# A minibinder against a cyanobacterial methyltransferase

The target was a class I SAM-dependent methyltransferase from Cyanophyceae. Its binding site combined one face of a helix, largely hydrophobic side chains from several strands, and neighbouring loops that carried both nonpolar and charged residues.

Target sequence: MSILDLGCGNGSFSHIIAQAGYEVTGVDDSPSGIKFAQQTYSNCQFIQESIYDISPEKLGKKFDIIVAIDVIEHLFYPKELAKVAKKCLNSDGYLIVTTPYHGYWKNLALSIMGKWDQHLTVLWDGGHIKFFSIATLTELLKSQGFSNINFKFAGRLPFLWKDMICYSHI

The binder was a 68-residue miniprotein with two helices.

Starting sequence: SELMKIVQDISKLLDAQAFMLFLPFALKKLKEAYEAGDKERYEEILSIILKYYRVVEKETREVFFPNQ

This is the structural model for those sequences.
Amino acid sequence: MSILDLGCGNGSFSHIIAQAGYEVTGVDDSPSGIKFAQQTYSNCQFIQESIYDISPEKLGKKFDIIVAIDVIEHLFYPKELAKVAKKCLNSDGYLIVTTPYHGYWKNLALSIMGKWDQHLTVLWDGGHIKFFSIATLTELLKSQGFSNINFKFAGRLPFLWKDMICYSHI
Amino acid sequence: SELMKIVQDISKLLDAQAFMLFLPFALKKLKEAYEAGDKERYEEILSIILKYYRVVEKETREVFFPNQ
Repeated sequence: MSILDLGCGNGSFSHIIAQAGYEVTGVDDSPSGIKFAQQTYSNCQFIQESIYDISPEKLGKKFDIIVAIDVIEHLFYPKELAKVAKKCLNSDGYLIVTTPYHGYWKNLALSIMGKWDQHLTVLWDGGHIKFFSIATLTELLKSQGFSNINFKFAGRLPFLWKDMICYSHI
Repeated sequence: SELMKIVQDISKLLDAQAFMLFLPFALKKLKEAYEAGDKERYEEILSIILKYYRVVEKETREVFFPNQ
């Protein structure tokens, strides 16, 4: 059972997944993140590569699960994430995508609490370029051939979740 | 299925990661409420932190100690 962590950064979450007993490969384009991950965590494999340039041939295998944690909202070409995942997944494999939740009740609560500016990170290089909802992420994944699209929410309290967790399979 | 169990384990670990990212911000707001003498806001923020902690603690145990 093999897992690909797309956009693994410094490898800390890849390491946690591996501690739970899973075989994990992390990919990130950050040289310093990958160097840190390789020097720090011995229970995972880490590869420096752009997510746009990976393939089963470059990785040497396909994966049963691909996880992309808070990656898609930073991409100019979010459909390319789904395309790459489809290439790298084994049959009946799962893609798990997380991104900030922009549902009606969260947006209302953010307006009341004055937190709206934190979601418009224009000063951050590679900040949030896209805002996804359940509907828009579903449409993106369906357009790329994913099915059985389900959502869970991670965060503070019910209806005020910070992130939505979307899982789907091919 | 076995794949769905792994998806559920990853989901639980994502809750833990989200809590760890949330906690510094929440503690800052808790301190601000204390310094302002706003007891109602202080207790509200603390309640949110504790509810989230309880979920994460249970989920983490389920991932790392599934037979306990």

All structures and effects on binding described here came from computational prediction, and none was measured. Each mutant was made from the baseline, meaning the best design up to that point, and compared with it. The starting design could not be placed reliably on the target, so the contacts of its residues were unknown.

## Side chains along the binder's two helices

The first mutant, L13V, exchanged a leucine in binder helix 1 for the shorter, β-branched valine. Predicted affinity was essentially unchanged, and the starting design remained the baseline. The mutant's position on the target was just as uncertain, so no contacts could be assigned to the valine.

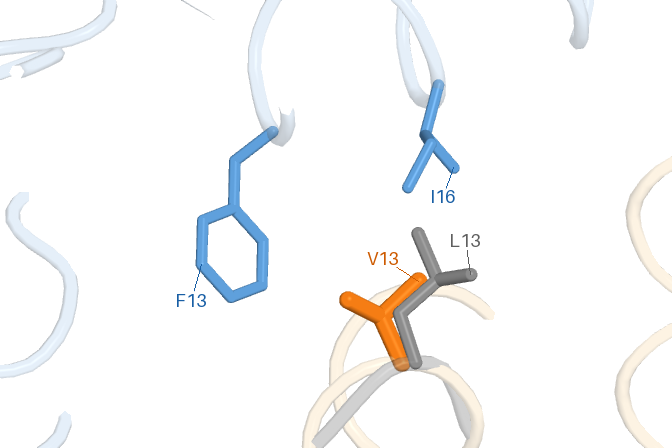
Binder replacement L13V near target F13 and I16, with the old binder laid onto the new pose, the old side chain in gray, the new one in orange and target residues in blue. Throughout, dashed lines are the polar contacts of just the one model drawn; some don't hold up in repeat predictions, and the text doesn't count them.

L21F put an aromatic ring in place of a leucine farther along helix 1. It was expected neither to help nor to hurt. The phenylalanine made no consistent contact with the target, which may explain why its extra hydrophobic surface added nothing.

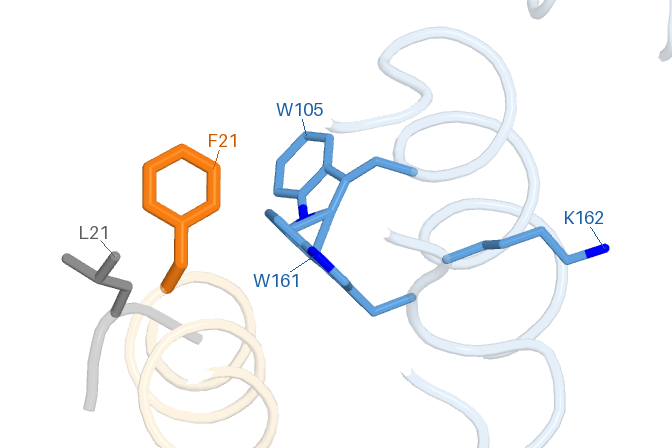
Binder replacement L21F, with target W105, W161 and K162.

M4E and Y52E together introduced a negative charge into each binder helix, removing a methionine and a tyrosine. The pair came out about level with the baseline in predicted binding. Binder E52 lay against target L157, while E4 found no lasting partner. A glutamate can lend its methylene groups to a leucine, but its charge has nothing to pair with there.

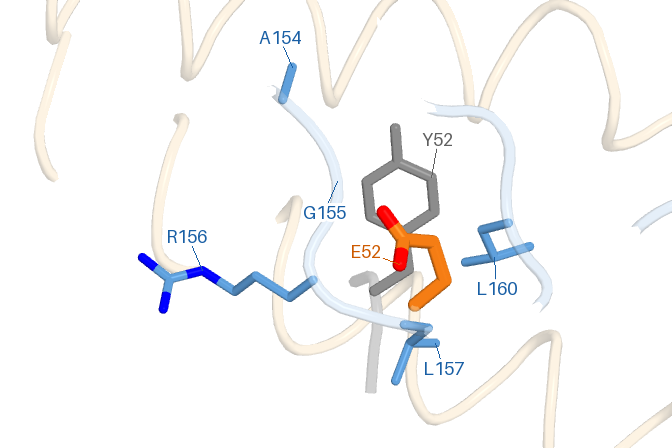
Binder replacement Y52E beside target A154, G155, R156, L157 and L160.

Q8R traded a neutral amide in helix 1 for a long, positively charged side chain. No appreciable change in affinity was predicted. The binding arrangement stayed unresolved, leaving no evidence of a partner for the arginine.

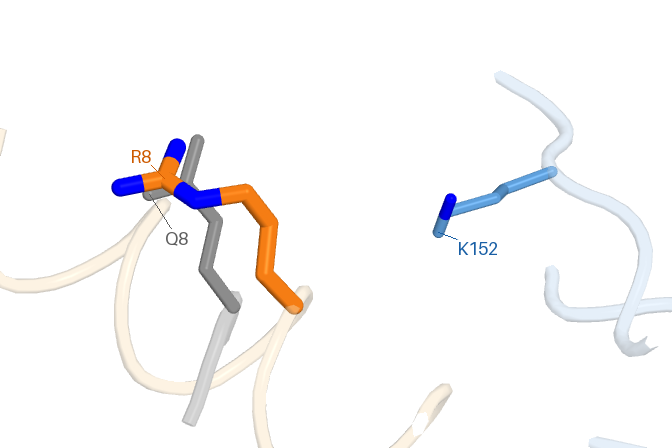
Binder replacement Q8R, shown with target K152.

M4A cut the methionine near the binder's N terminus back to a methyl group. The predicted effect was negligible. Alanine generally favors a helix, but this binder still had no well-defined position on the target.

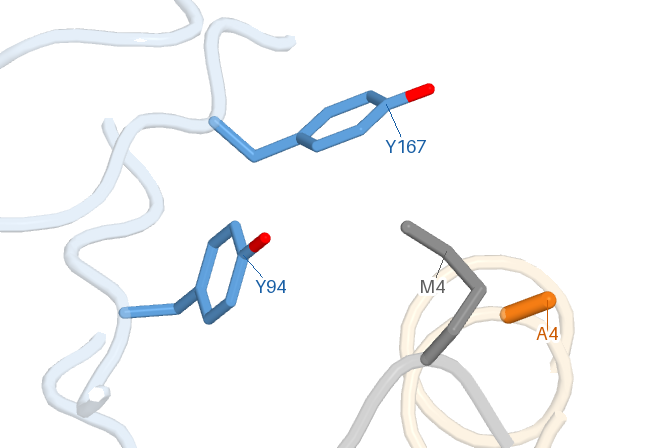
Binder replacement M4A near target Y94 and Y167.

Q17F and K29Q, both in helix 1, added an aromatic ring and removed a positive charge. Together they were expected to leave affinity about where it was. Neither new residue could be located with confidence, and their separate effects were unknown.

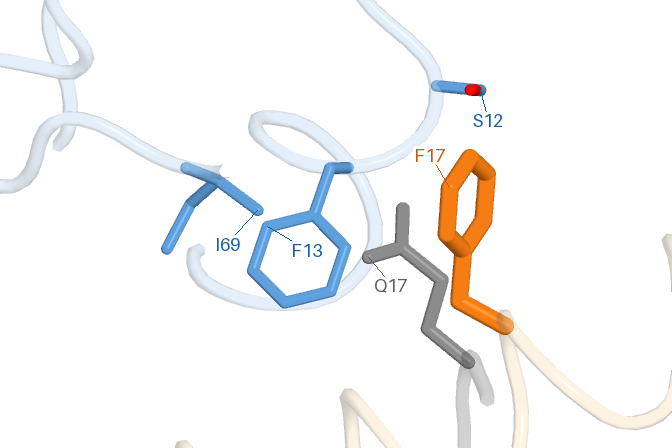
Binder replacement Q17F, with target S12, F13 and I69.

The next mutant combined S11P with L13V, replacing a serine and a leucine within helix 1. This was a predicted loss, and the pair was dropped. No reliable contacts were available to explain it. Because L13V alone had been neutral, the likelier cause was proline, which lacks the backbone NH needed for a helical hydrogen bond.

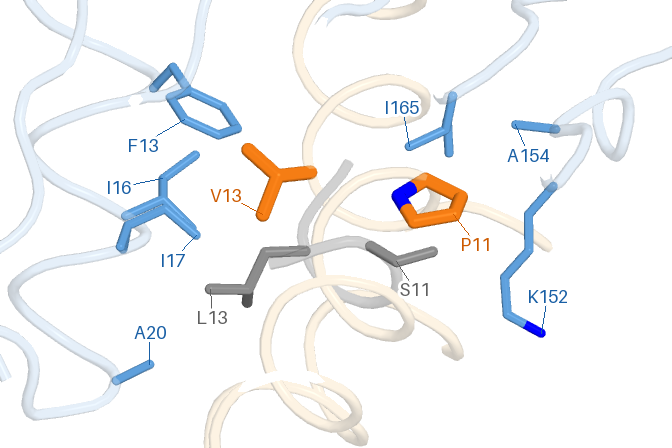
Binder replacements S11P and L13V among target F13, I16, I17, A20, K152, A154 and I165.

I10W placed the largest aromatic side chain where helix 1 had carried an isoleucine. The replacement was expected to reduce affinity and was not kept. The indole may have been too bulky to accommodate, although the modelled complex was too uncertain to identify a clash.

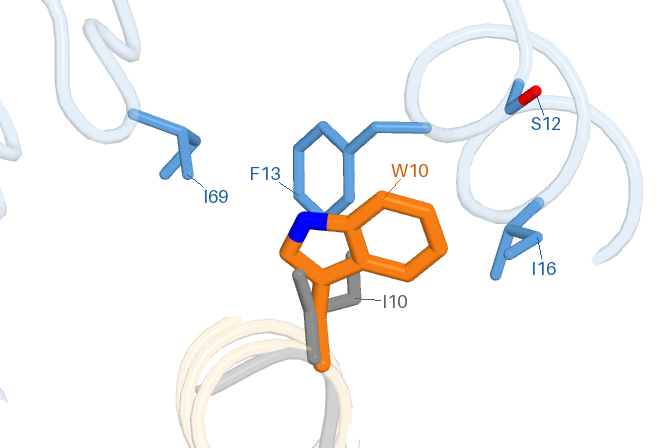
Binder replacement I10W with target S12, F13, I16 and I69, the old binder laid onto the new pose.

M4Y returned to binder position 4, exchanging the flexible methionine for a phenol ring. It brought neither a predicted gain nor a loss. As with alanine, the binder's placement remained uncertain, suggesting that side-chain size here was not the main limitation.

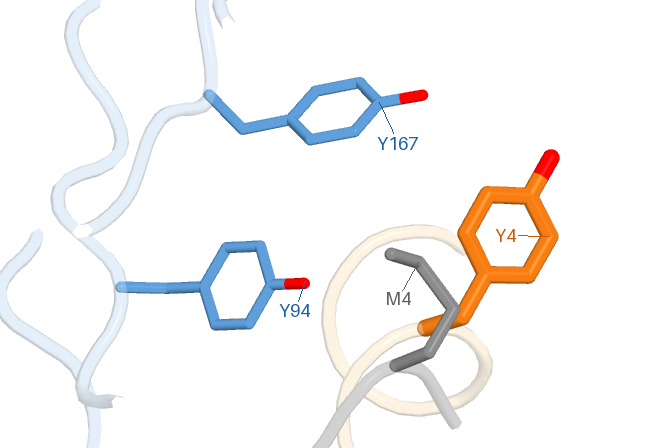
Binder replacement M4Y alongside target Y94 and Y167.

I6L and L14Q altered two aliphatic residues of helix 1, moving a branch point in the first and making the second polar. Expected binding stayed close to the baseline. With neither complex well defined, this said little about what the two positions would tolerate in a formed interface.

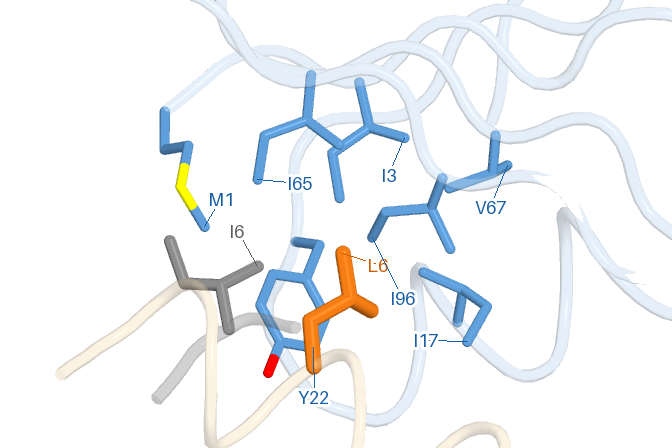
Binder replacement I6L among target M1, I3, I17, Y22, I65, V67 and I96.

In helix 2, I48A and Y52G shortened an isoleucine and removed a tyrosine side chain altogether. Predicted affinity hardly moved. There were again no dependable contacts to interpret, and the starting design was still the baseline.

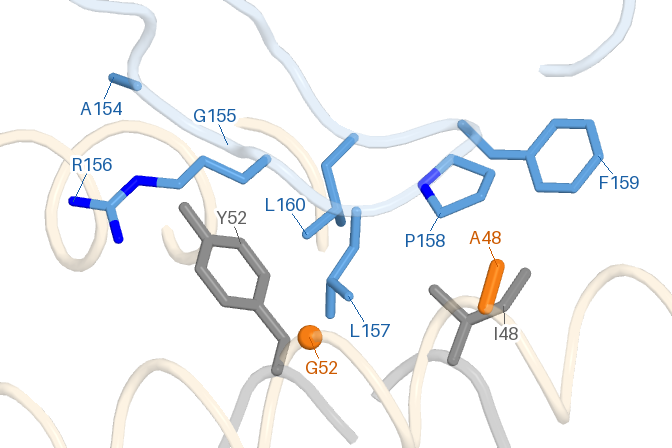
Binder replacements I48A and Y52G, with the target segment from A154 to L160.

## The later turns of binder helix 1

F25Y added a hydroxyl group to a binder phenylalanine. The replacement was predicted to be roughly neutral. Tyrosine offers a hydrogen bond while keeping the ring, but no trustworthy binding geometry emerged to show one being used.

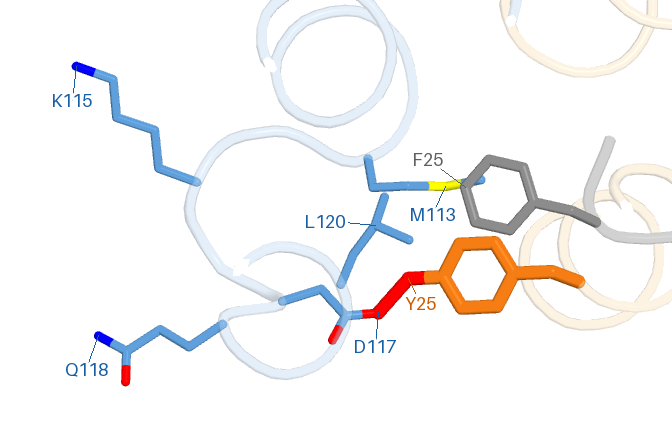
Binder replacement F25Y, shown with target M113, K115, D117, Q118 and L120.

F22Q replaced the phenylalanine about one turn earlier, whose contacts were likewise unknown, with a polar amide. The result was a large predicted gain, and this mutant became the baseline. The binder now took up a well-defined position, with Q22 nestled against target G155, L157, L160 and W161 and hydrogen-bonded to the backbone of L157 and W161.

The likely reason lay in that backbone. Even a loop rich in hydrophobic side chains can leave peptide groups in need of partners. Glutamine can both donate and accept hydrogen bonds, whereas a phenyl ring would cover such groups without satisfying them.

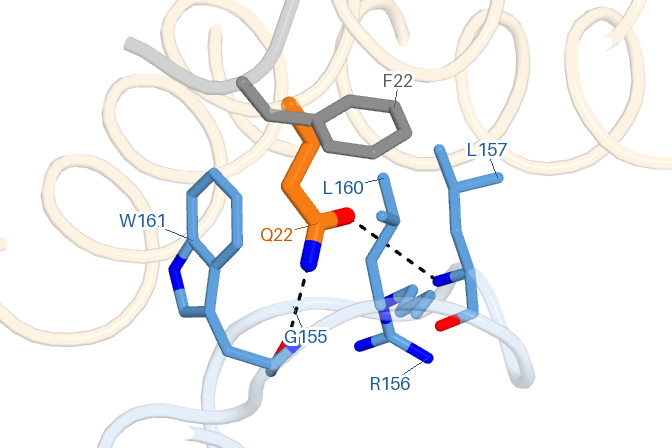
Binder replacement F22Q at the target loop residues G155, R156, L157, L160 and W161.

## Where the two N termini met

I6L was then made alone on the new baseline, in which binder I6 rested against target M1, Y22 and I65. It was expected to hurt binding severely, so isoleucine stayed. The mutant could no longer be placed reliably on the target. Since the two residues have the same size and similar hydrophobicity, shape was the probable cause: leucine branches one carbon farther from the backbone and may have crowded its neighbours. The earlier mutant containing I6L had perhaps appeared neutral because its baseline had no settled interface to lose.

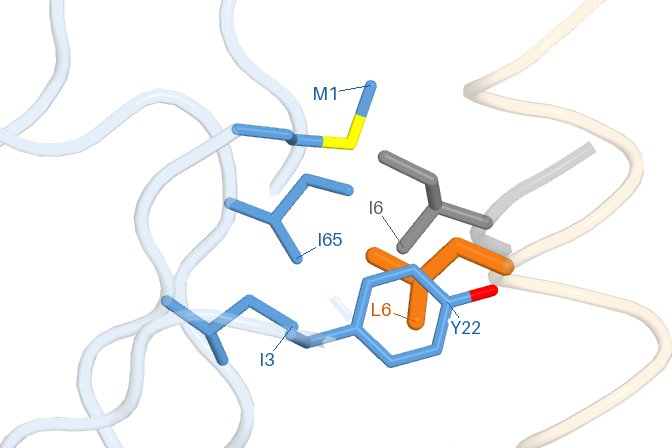
Binder replacement I6L beside target M1, I3, Y22 and I65.

L3K put a positive charge where binder L3 had touched target M1 and Y94. This replacement was expected to enhance affinity, and it joined F22Q in the baseline. K3 kept both contacts, reached target D64 and D92, formed a salt bridge with D64, and hydrogen-bonded to the backbone of S91 and D92. Lysine probably suited this spot because its hydrocarbon stem could stand in for leucine while its amino group engaged nearby oxygens.

Elsewhere, binder I6 and I10 gained contact with target I3, and Q22 added a hydrogen bond to the backbone of target R156. Binder I10 lost touch with target V67, as did binder A26 with target F159.

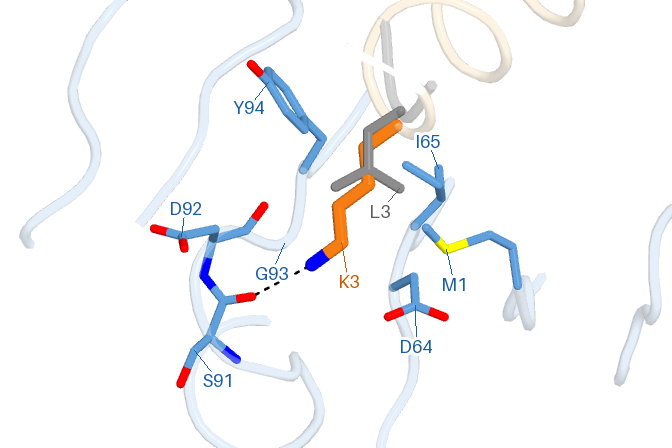
Binder replacement L3K among target M1, D64, I65, S91, D92, G93 and Y94.

## The target's G155–W161 loop and the surface near F13

Q22V substituted a small hydrophobic residue for the glutamine that lay against target G155, L157, L160 and W161 and bonded to the backbone of R156, L157 and W161. A loss was predicted, and Q22 was retained. Valine touched only L157 and L160 and made none of those hydrogen bonds. Target R156 also lost its salt bridges to binder D15 and E59 and its contact with V55. Binder D15 paired with target K152 instead, and I10 regained target V67.

Both a large and a small nonpolar residue had thus fared worse than glutamine. This supported the inference that the amide anchored the loop and helped to position its arginine.

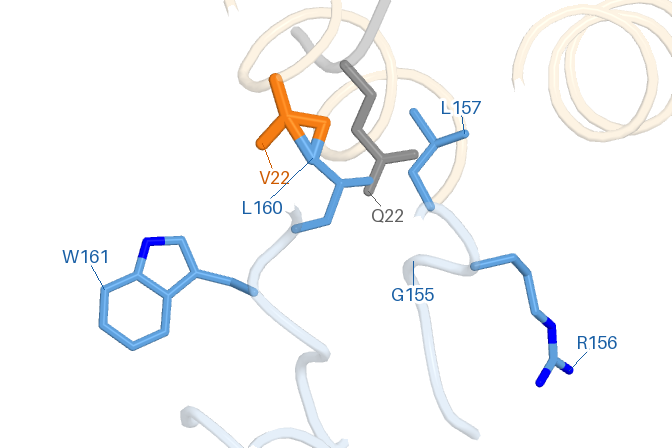
Binder replacement Q22V facing target G155, R156, L157, L160 and W161.

Q17R and I48A changed one residue in each binder helix. Q17 had leaned on target F13, and I48 on target L157 and P158. The pair was expected to help, and both replacements entered the baseline. R17 kept the F13 contact and added a salt bridge to target D70, while A48 only grazed L157, P158 and F159. Binder A26 and I45 came into contact with target F159, although Q22 gave up its bond to the R156 backbone.

The new charge pair may have been responsible, or the smaller residue at position 48 may have let the loop settle against the binder. Neither replacement was tested alone, so the credit could not be divided.

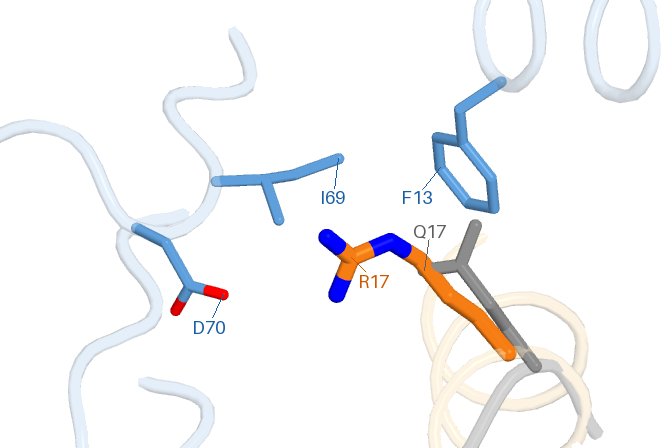
Binder replacement Q17R near target F13, I69 and D70.

## The patch around target Y22 and I65

I6G removed the binder side chain that now touched target M1, I3, Y22 and I65. Affinity was predicted to stay about the same, and the baseline kept its isoleucine. G6 made only glancing contact with M1, Y22 and I65. Binder V7 and I10 took up contact with target I65, and K29 with target L160, while K3 lost target M1 and its hydrogen bond to the D92 backbone.

Neighbouring residues therefore seemed to compensate for the missing side chain. Taken with I6L, this suggested that the position tolerated empty space more readily than bulk of a different shape.

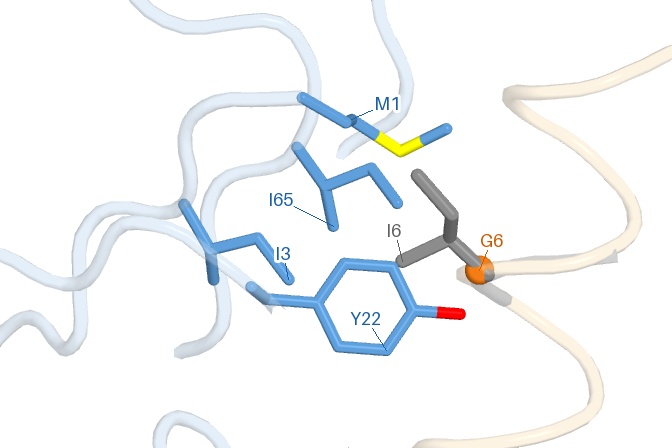
Binder replacement I6G, with target M1, I3, Y22 and I65.

## The interface as a whole

The best design carried L3K, Q17R, F22Q and I48A. It represented a large predicted gain over the starting design, and its interface was modelled with confidence.

Final sequence: SEKMKIVQDISKLLDARAFMLQLPFALKKLKEAYEAGDKERYEEILSAILKYYRVVEKETREVFFPNQ

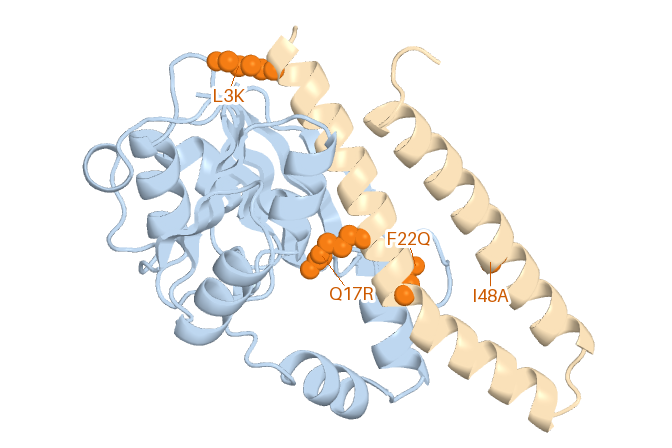
The whole final complex, with the target in pale blue, the binder in pale orange and the side chains that differ from the start as orange spheres.

The predictions favored a hydrophobic stripe along binder helix 1, secured by well-placed polar side chains. The clearest preference was for glutamine at position 22, bonding to the backbone of the target's G155–W161 loop. Lysine was favored at position 3, where it combined nonpolar contact with a salt bridge to target D64. Arginine at 17, reaching target D70, and alanine at 48 were supported only as a pair.

Within the stripe, binder M4, I6, V7 and I10 covered target I3, Y22, I65, Y94, I96 and Y167, while L13 and L14 met the region around target F13 and I69. Binder F25, A26, K29, I45 and Y52 lined the loop, and the acidic D15 and E59 paired with target R156. These roles rested mostly on the final model, since few of the positions were varied once the interface was defined.

The predictions argued against phenylalanine or valine at binder position 22 and against leucine at 6, even though glycine was tolerated there. With less structural support, they also disfavored tryptophan at 10 and, probably, proline at 11. Overall, they favored nonpolar side chains shaped to fit the target's surface, together with polar groups able to reach its loop backbones and charged residues.